# Changing a minibinder against a DUF1064 protein

The target is a DUF1064 domain-containing protein from Metabacillus. Its site combines a loop rich in hydrophobic side chains with strands bearing both nonpolar and positively charged residues.

Target sequence: MKILKLSKKAYKQYTTTVKGNEDTDMDQVARKLTRNIQIVKEKVERHKWMKEKLIHESMFWTTYCYGDLHIKVWNGKVIRVKNFQGDNEFEFFVPKRRYEQISKQLRIEGYEKKFSRKKNNRKFV

Starting binder, a helical design of 81 residues: HYTRREIRRMIRDSEEFLQELDSIEDPEFRERIKRRVRRILRELRRILRSGRYNDAVDRRVRRILREAKRILREIARKEAQ

The two are predicted to dock like this:
């Protein structure tokens, strides 16, 4: 899975509007946004009728709607991020198994530690 | 037919795209692309002012959309160098 490039402006938008990510570095934000877009793409692939609500094609870019988080992509780069925080009329469900699998594939922080702790448990018995 | 709302959306997208073009490092290429986007903007604004939404306007908008696609391909080609 190819990690999208990330503009400095989109990075600042993400870290100021997405709770819990105020200190997340640029590489990790790019990975998290790639995960979000992949989940949107998979949802549209399984539910084609959702395409018009979740993927907006404009003259110059594509916007992916991950719930309230709208991700604008131009030329393989995330250029803008807007978090509407409850303004969205459409409820967005995230499949937990796919979210975790993609997180591991993208090496998103926090998912390796959880997995590593389970492996080390056998050393005590 | 394209609607007034759709033409306004295209204008807003073009204005925002002009700001994104500031991230292009090559100044001569950047300014050449900006001039083309400004031309698109002027044409869209003329359509909006005319208040006409007919087959002739549809043809003008489709020509604008083709030019926008050409601009994107040129930017992608430039960045591949």

At the start, the binder's first and third helices cover target loop residues Met59, Phe60 and Trp61 and reach target strand residues Lys72, Trp74 and Ile79. None of these binders has been made or tested, so all structures and binding effects are predictions. Each trial changes the best binder so far, called the incumbent.

1. There is reason to expect that changing Asp13 to Glu, Phe17 to Gln, Ile40 to Met and Leu72 to Val makes binding stronger. On helix 1, the longer Glu13 reaches beyond target Trp61 to Ser58 and Met59, hydrogen bonding to the latter's backbone. Binder Gln17 gives up target Trp61 but forms a hydrogen bond with target Trp74. From helix 2, Met40 gains contact with target Phe60, which Val72 on helix 3 still touches. All four changes are kept, though this trial cannot separate their effects.

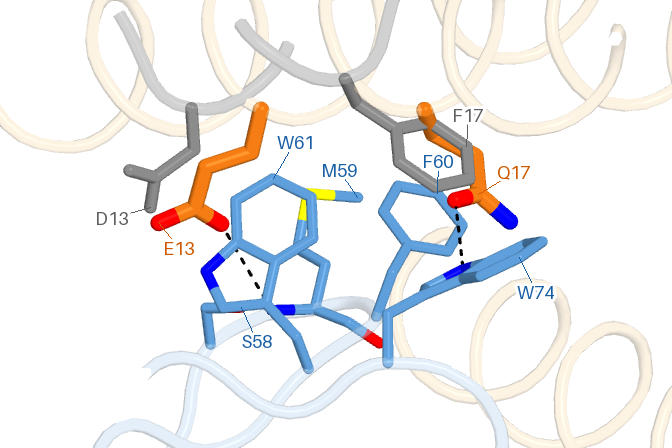
Asp13 to Glu and Phe17 to Gln, with old side chains gray, new ones orange, and target Ser58, Met59, Phe60, Trp61 and Trp74 blue. Dashes in these pictures mark polar contacts in a single prediction; the text goes by what most predictions agree on, which may be fewer bonds.

2. Following the change of Glu13 to His, the complex is predicted to show impaired binding. Histidine loses the packing and backbone hydrogen bond with target Met59, and binder Gln17 loses its bond to target Trp74. The ring probably cannot match glutamate's flexible reach. The incumbent stands.

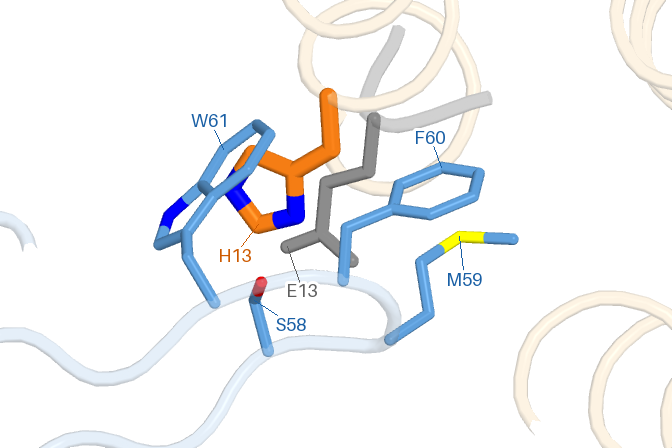
Glu13 to His beside target Ser58, Met59, Phe60 and Trp61.

3. The variant with Gln17 to Phe and Met40 to Ile, modelled with the target, seemingly binds about as well. Phe17 trades the hydrogen bond to target Trp74 for packing against target Trp61, while Ile40 leaves target Phe60. Since both are reversions, the gain in trial 1 probably owes more to binder Glu13 or Val72. The incumbent keeps Gln17 and Met40.

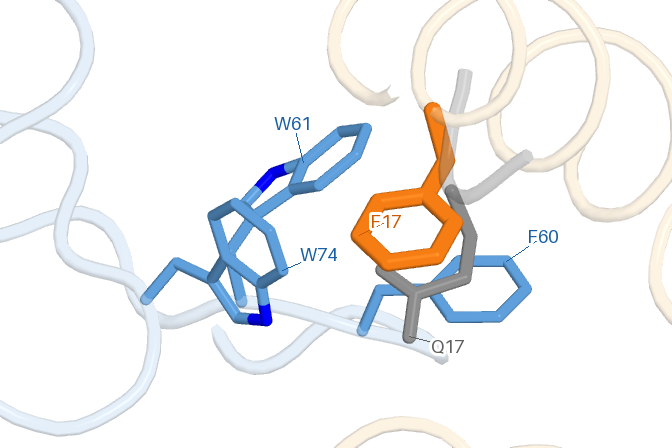
Gln17 to Phe beside target Phe60, Trp61 and Trp74.

4. There is reason to expect that changing Ser23 to Thr and Lys78 to His strengthens binding. On helix 1, Thr23 grazes target Trp74 as serine did, and now target Lys77 too. Position 78, on helix 3, has no lasting target contact either way. Binder Ile24 newly settles against target Trp74, so the benefit may be indirect. Both changes are kept.

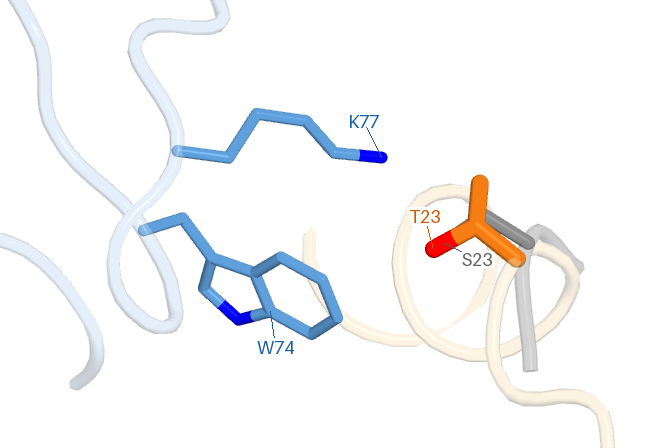
Ser23 to Thr near target Trp74 and Lys77.

5. After Glu13 to Gln and Gln17 to Gly, predicted binding is greatly impaired. The variant cannot be placed reliably, so its contacts are unknown. Both old side chains form hydrogen bonds with the target, and glycine may also loosen helix 1. Neither change is kept.

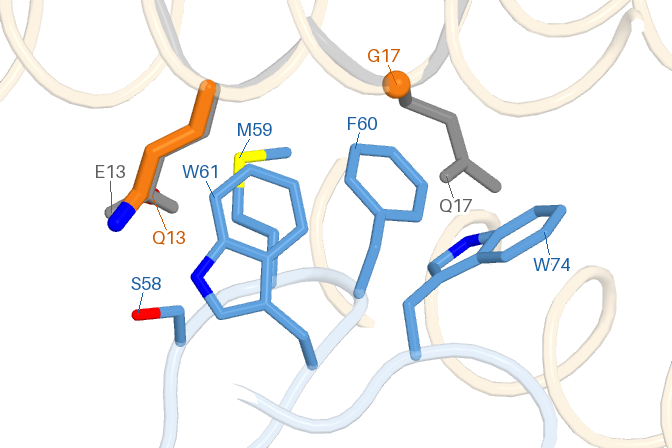
Glu13 to Gln and Gln17 to Gly, overlaid on the incumbent's pose beside target Met59, Phe60, Trp61 and Trp74.

6. The Ser14 to Gly variant, modelled in the complex, is seemingly a weaker binder. Either residue only brushes target Met59 and Phe60, but binder Glu13 stops packing against that methionine. A more flexible first helix may position the glutamate less well. Ser14 stays.

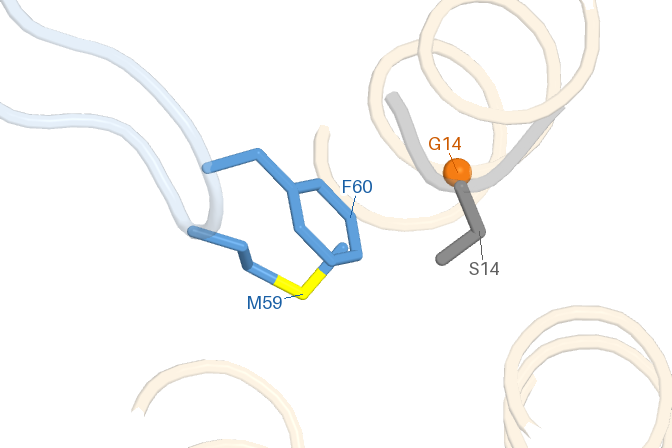
Ser14 to Gly near target Met59 and Phe60.

7. Changing Glu13 to Asp and Ile64 to Leu is expected to make binding much weaker. Aspartate keeps the charge but reaches only target Trp61, losing target Ser58 and Met59 along with the backbone bond. Binder Ile24 also leaves target Trp74. Position 64, on helix 3, skims target Met59 either way, making the shortened acid the likelier cause, though it is not isolated. The incumbent stands.

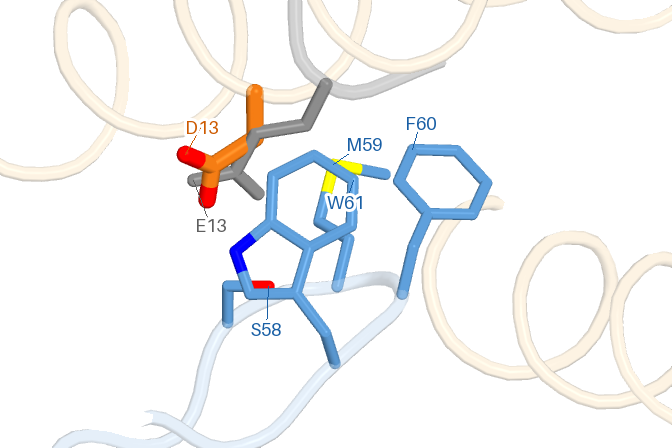
Glu13 to Asp beside target Ser58, Met59, Phe60 and Trp61.

8. Following Thr23 to Phe, computed binding falls sharply. The ring rests on target Trp74, which threonine only grazed, but binder Gln17 loses its hydrogen bond and Glu20 its packing with that tryptophan. Binder Glu13 also loses packing with target Met59. The bulk seems to disturb the interface, and new salt bridges from Glu20 to target Lys72 and Arg80 do not compensate. Thr23 stays.

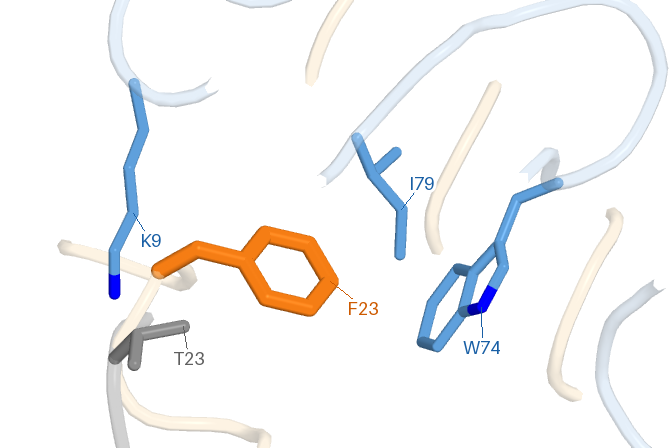
Thr23 to Phe, with the incumbent overlaid on the new pose near target Lys9, Trp74 and Ile79.

9. The variant with Ser14 to Tyr, Glu16 to Asp, Glu20 to Phe and Ala68 to Tyr appears a far weaker binder when modelled. No dependable pose emerges. In the incumbent, Glu16 pairs with target Lys72, and Ala68 on helix 3 fits against target Met59 and Phe60. A shorter acid could strain that pairing and three new rings could crowd the interface, but no single change can be blamed. All are dropped.

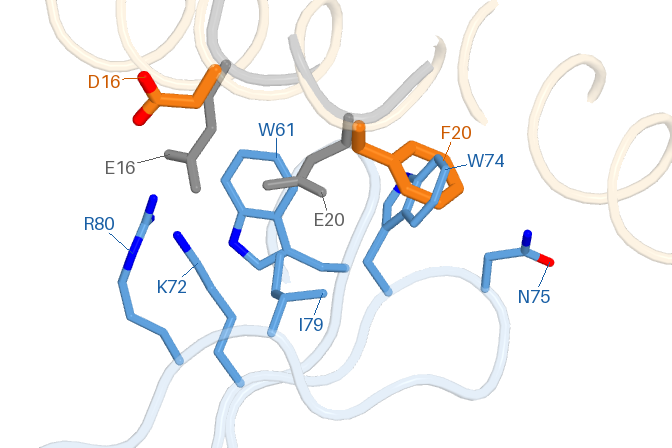
Glu20 to Phe and Glu16 to Asp, overlaid on the incumbent's pose near target Trp61, Lys72, Trp74 and Ile79.

10. There is reason to expect that Met10 to Phe makes binding much weaker. This helix 1 position keeps its contact with target Met59 and adds target Phe60, so the contacts do not explain the loss. A rigid ring may fit less comfortably than flexible methionine, which stays.

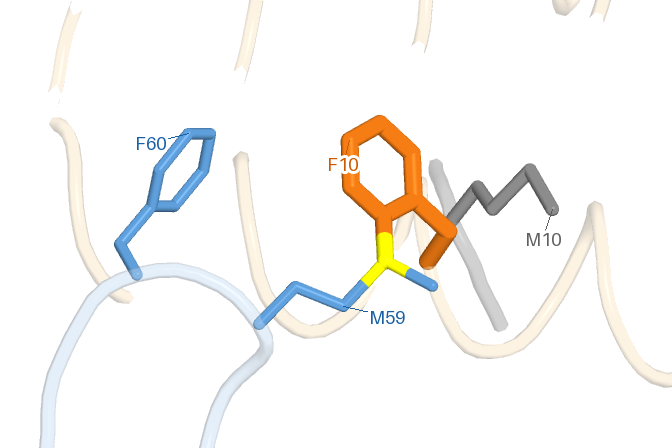
Met10 to Phe, with the incumbent overlaid on the new pose beside target Met59 and Phe60.

11. Following Leu21 to Ala and Ala68 to Ile, the complex shows severely impaired predicted binding, and its arrangement is uncertain. Binder Leu21 lies at the edge of target Trp74, and trimming it may remove support. Branched isoleucine may also be too large for alanine's place against target Met59 and Phe60. Both changes are dropped.

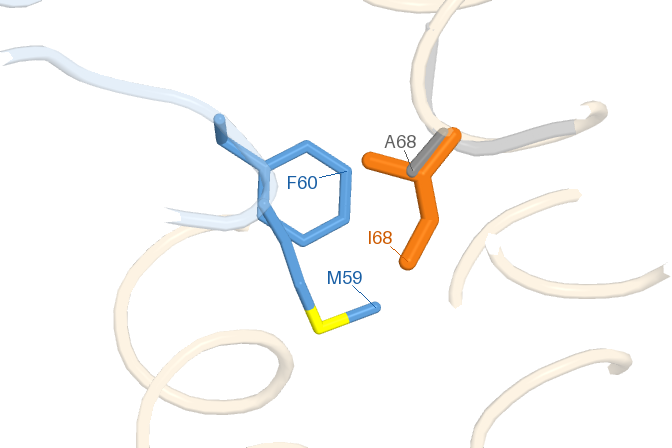
Ala68 to Ile, overlaid on the incumbent's pose beside target Met59 and Phe60.

12. The Glu13 to Gln variant, modelled with the target, is seemingly a weaker binder. Glutamine retains the contacts with target Ser58, Met59 and Trp61, including the backbone bond, so contacts alone give no explanation. A charged carboxylate may accept that hydrogen bond more strongly than a neutral amide. Glu13 stays.

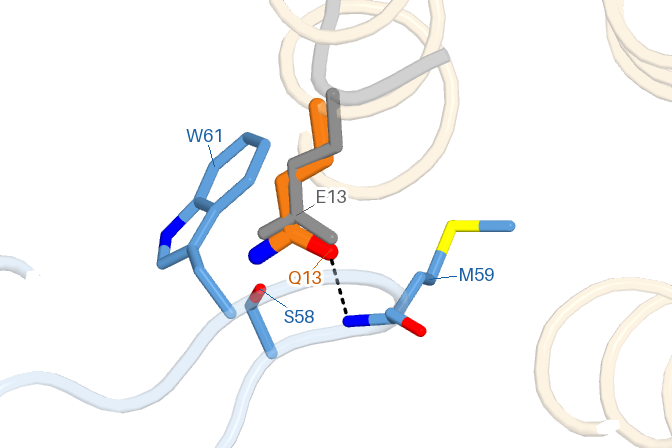
Glu13 to Gln beside target Ser58, Met59 and Trp61.

13. Changing Gln17 to Ala and Ile64 to Leu is expected to weaken binding. Alanine still touches target Phe60 but loses the packing and hydrogen bond with target Trp74, and several other contacts shift. Binder Leu64 remains marginal to target Met59. The truncation plausibly matters, although Leu64 also appears in trial 7 and may share the blame. Neither is kept.

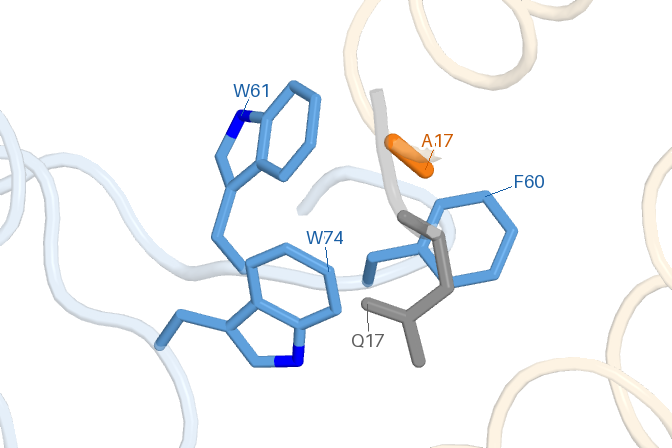
Gln17 to Ala beside target Phe60, Trp61 and Trp74.

14. Following Glu20 to Leu, the complex is predicted to show improved binding. This helix 1 position keeps its contacts with target Trp74 and Ile79 and adds target Trp61. Leucine probably suits these nonpolar neighbours better than a carboxylate, which is costly to remove from water. Leu20 joins the incumbent.

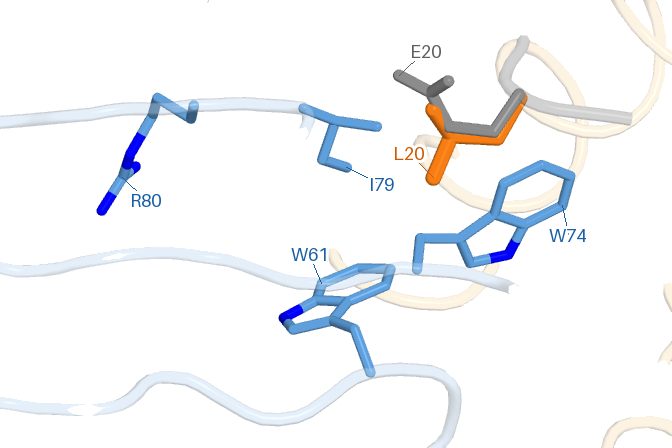
Glu20 to Leu among target Trp61, Trp74, Ile79 and Arg80.

15. The variant with Glu13 to Lys, Glu16 to Asp, Gln17 to Asn and Ile71 to Phe is, as modelled, a far weaker binder. It has no reliable placement. The changes reverse the charge facing target Ser58 and Met59, shorten the partners of target Lys72 and Trp74, and add bulk near target Phe60. Any of these could contribute, and the incumbent stands.

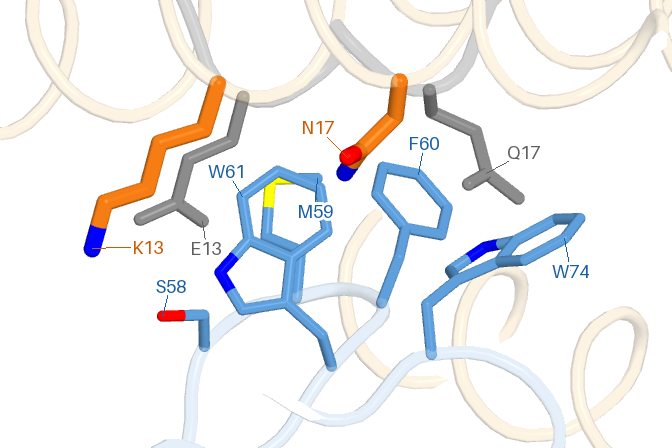
Gln17 to Asn and Glu13 to Lys, overlaid on the incumbent's pose beside target Ser58, Met59, Phe60, Trp61 and Trp74.

16. There is reason to expect that changing Glu16 to Lys and Leu20 to Lys makes binding much weaker. Lys16 replaces the salt bridge to target Lys72 with a close pair of like charges. Lys20 retains target Trp74 but loses target Trp61 and Ile79. Repulsion and lost hydrophobic packing probably both contribute. Neither change is kept.

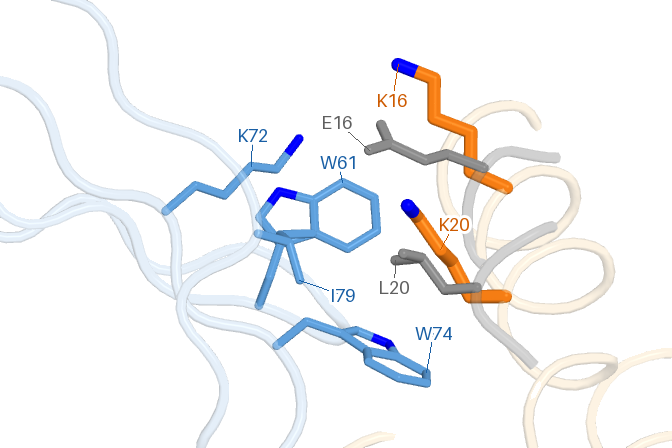
Leu20 to Lys and Glu16 to Lys beside target Trp61, Lys72, Trp74 and Ile79.

The best design overall is the incumbent from trial 14, predicted to bind far better than the start and modelled with a confident interface. Its new residues are Glu13, Gln17, Leu20, Thr23, Met40, Val72 and His78.

Final sequence: HYTRREIRRMIRESEEQLQLLDTIEDPEFRERIKRRVRRMLRELRRILRSGRYNDAVDRRVRRILREAKRIVREIARHEAQ

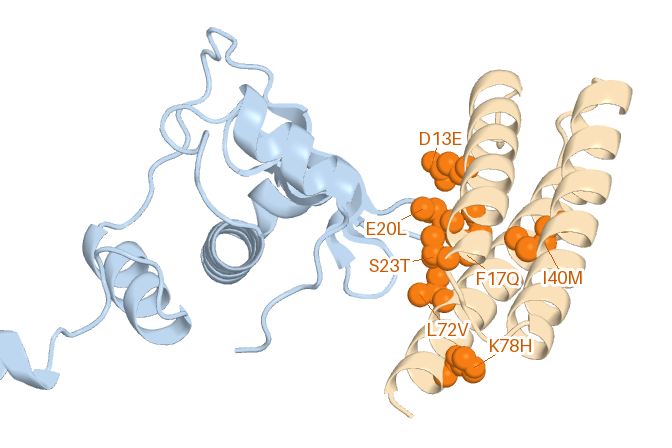
The final complex, with the target pale blue, the binder pale orange and side chains that differ from the start as orange spheres.

The predictions favor a binder whose first helix carries much of the interface. Position 13 wants glutamate, apparently for both length and charge, to hydrogen bond with target Ser58 and the backbone of target Met59. Position 20 prefers leucine among target Trp61, Trp74 and Ile79. Glutamate at 16 complements target Lys72, while position 17 seems to accept glutamine or phenylalanine, both long enough to span target Phe60 and Trp74. Around these, binder Met10, Met40, Leu65, Ala68 and Val72 give target Met59 and Phe60 a nonpolar cover, and binder Ile24 rests on target Trp74.

The predictions disfavor phenylalanine at binder positions 10 and 23, even though it adds contacts, and glycine at 14. Less certainly, because the changes come in combinations, they also argue against smaller residues at 17, bulky ones at 68, and lysine at 16 or 20.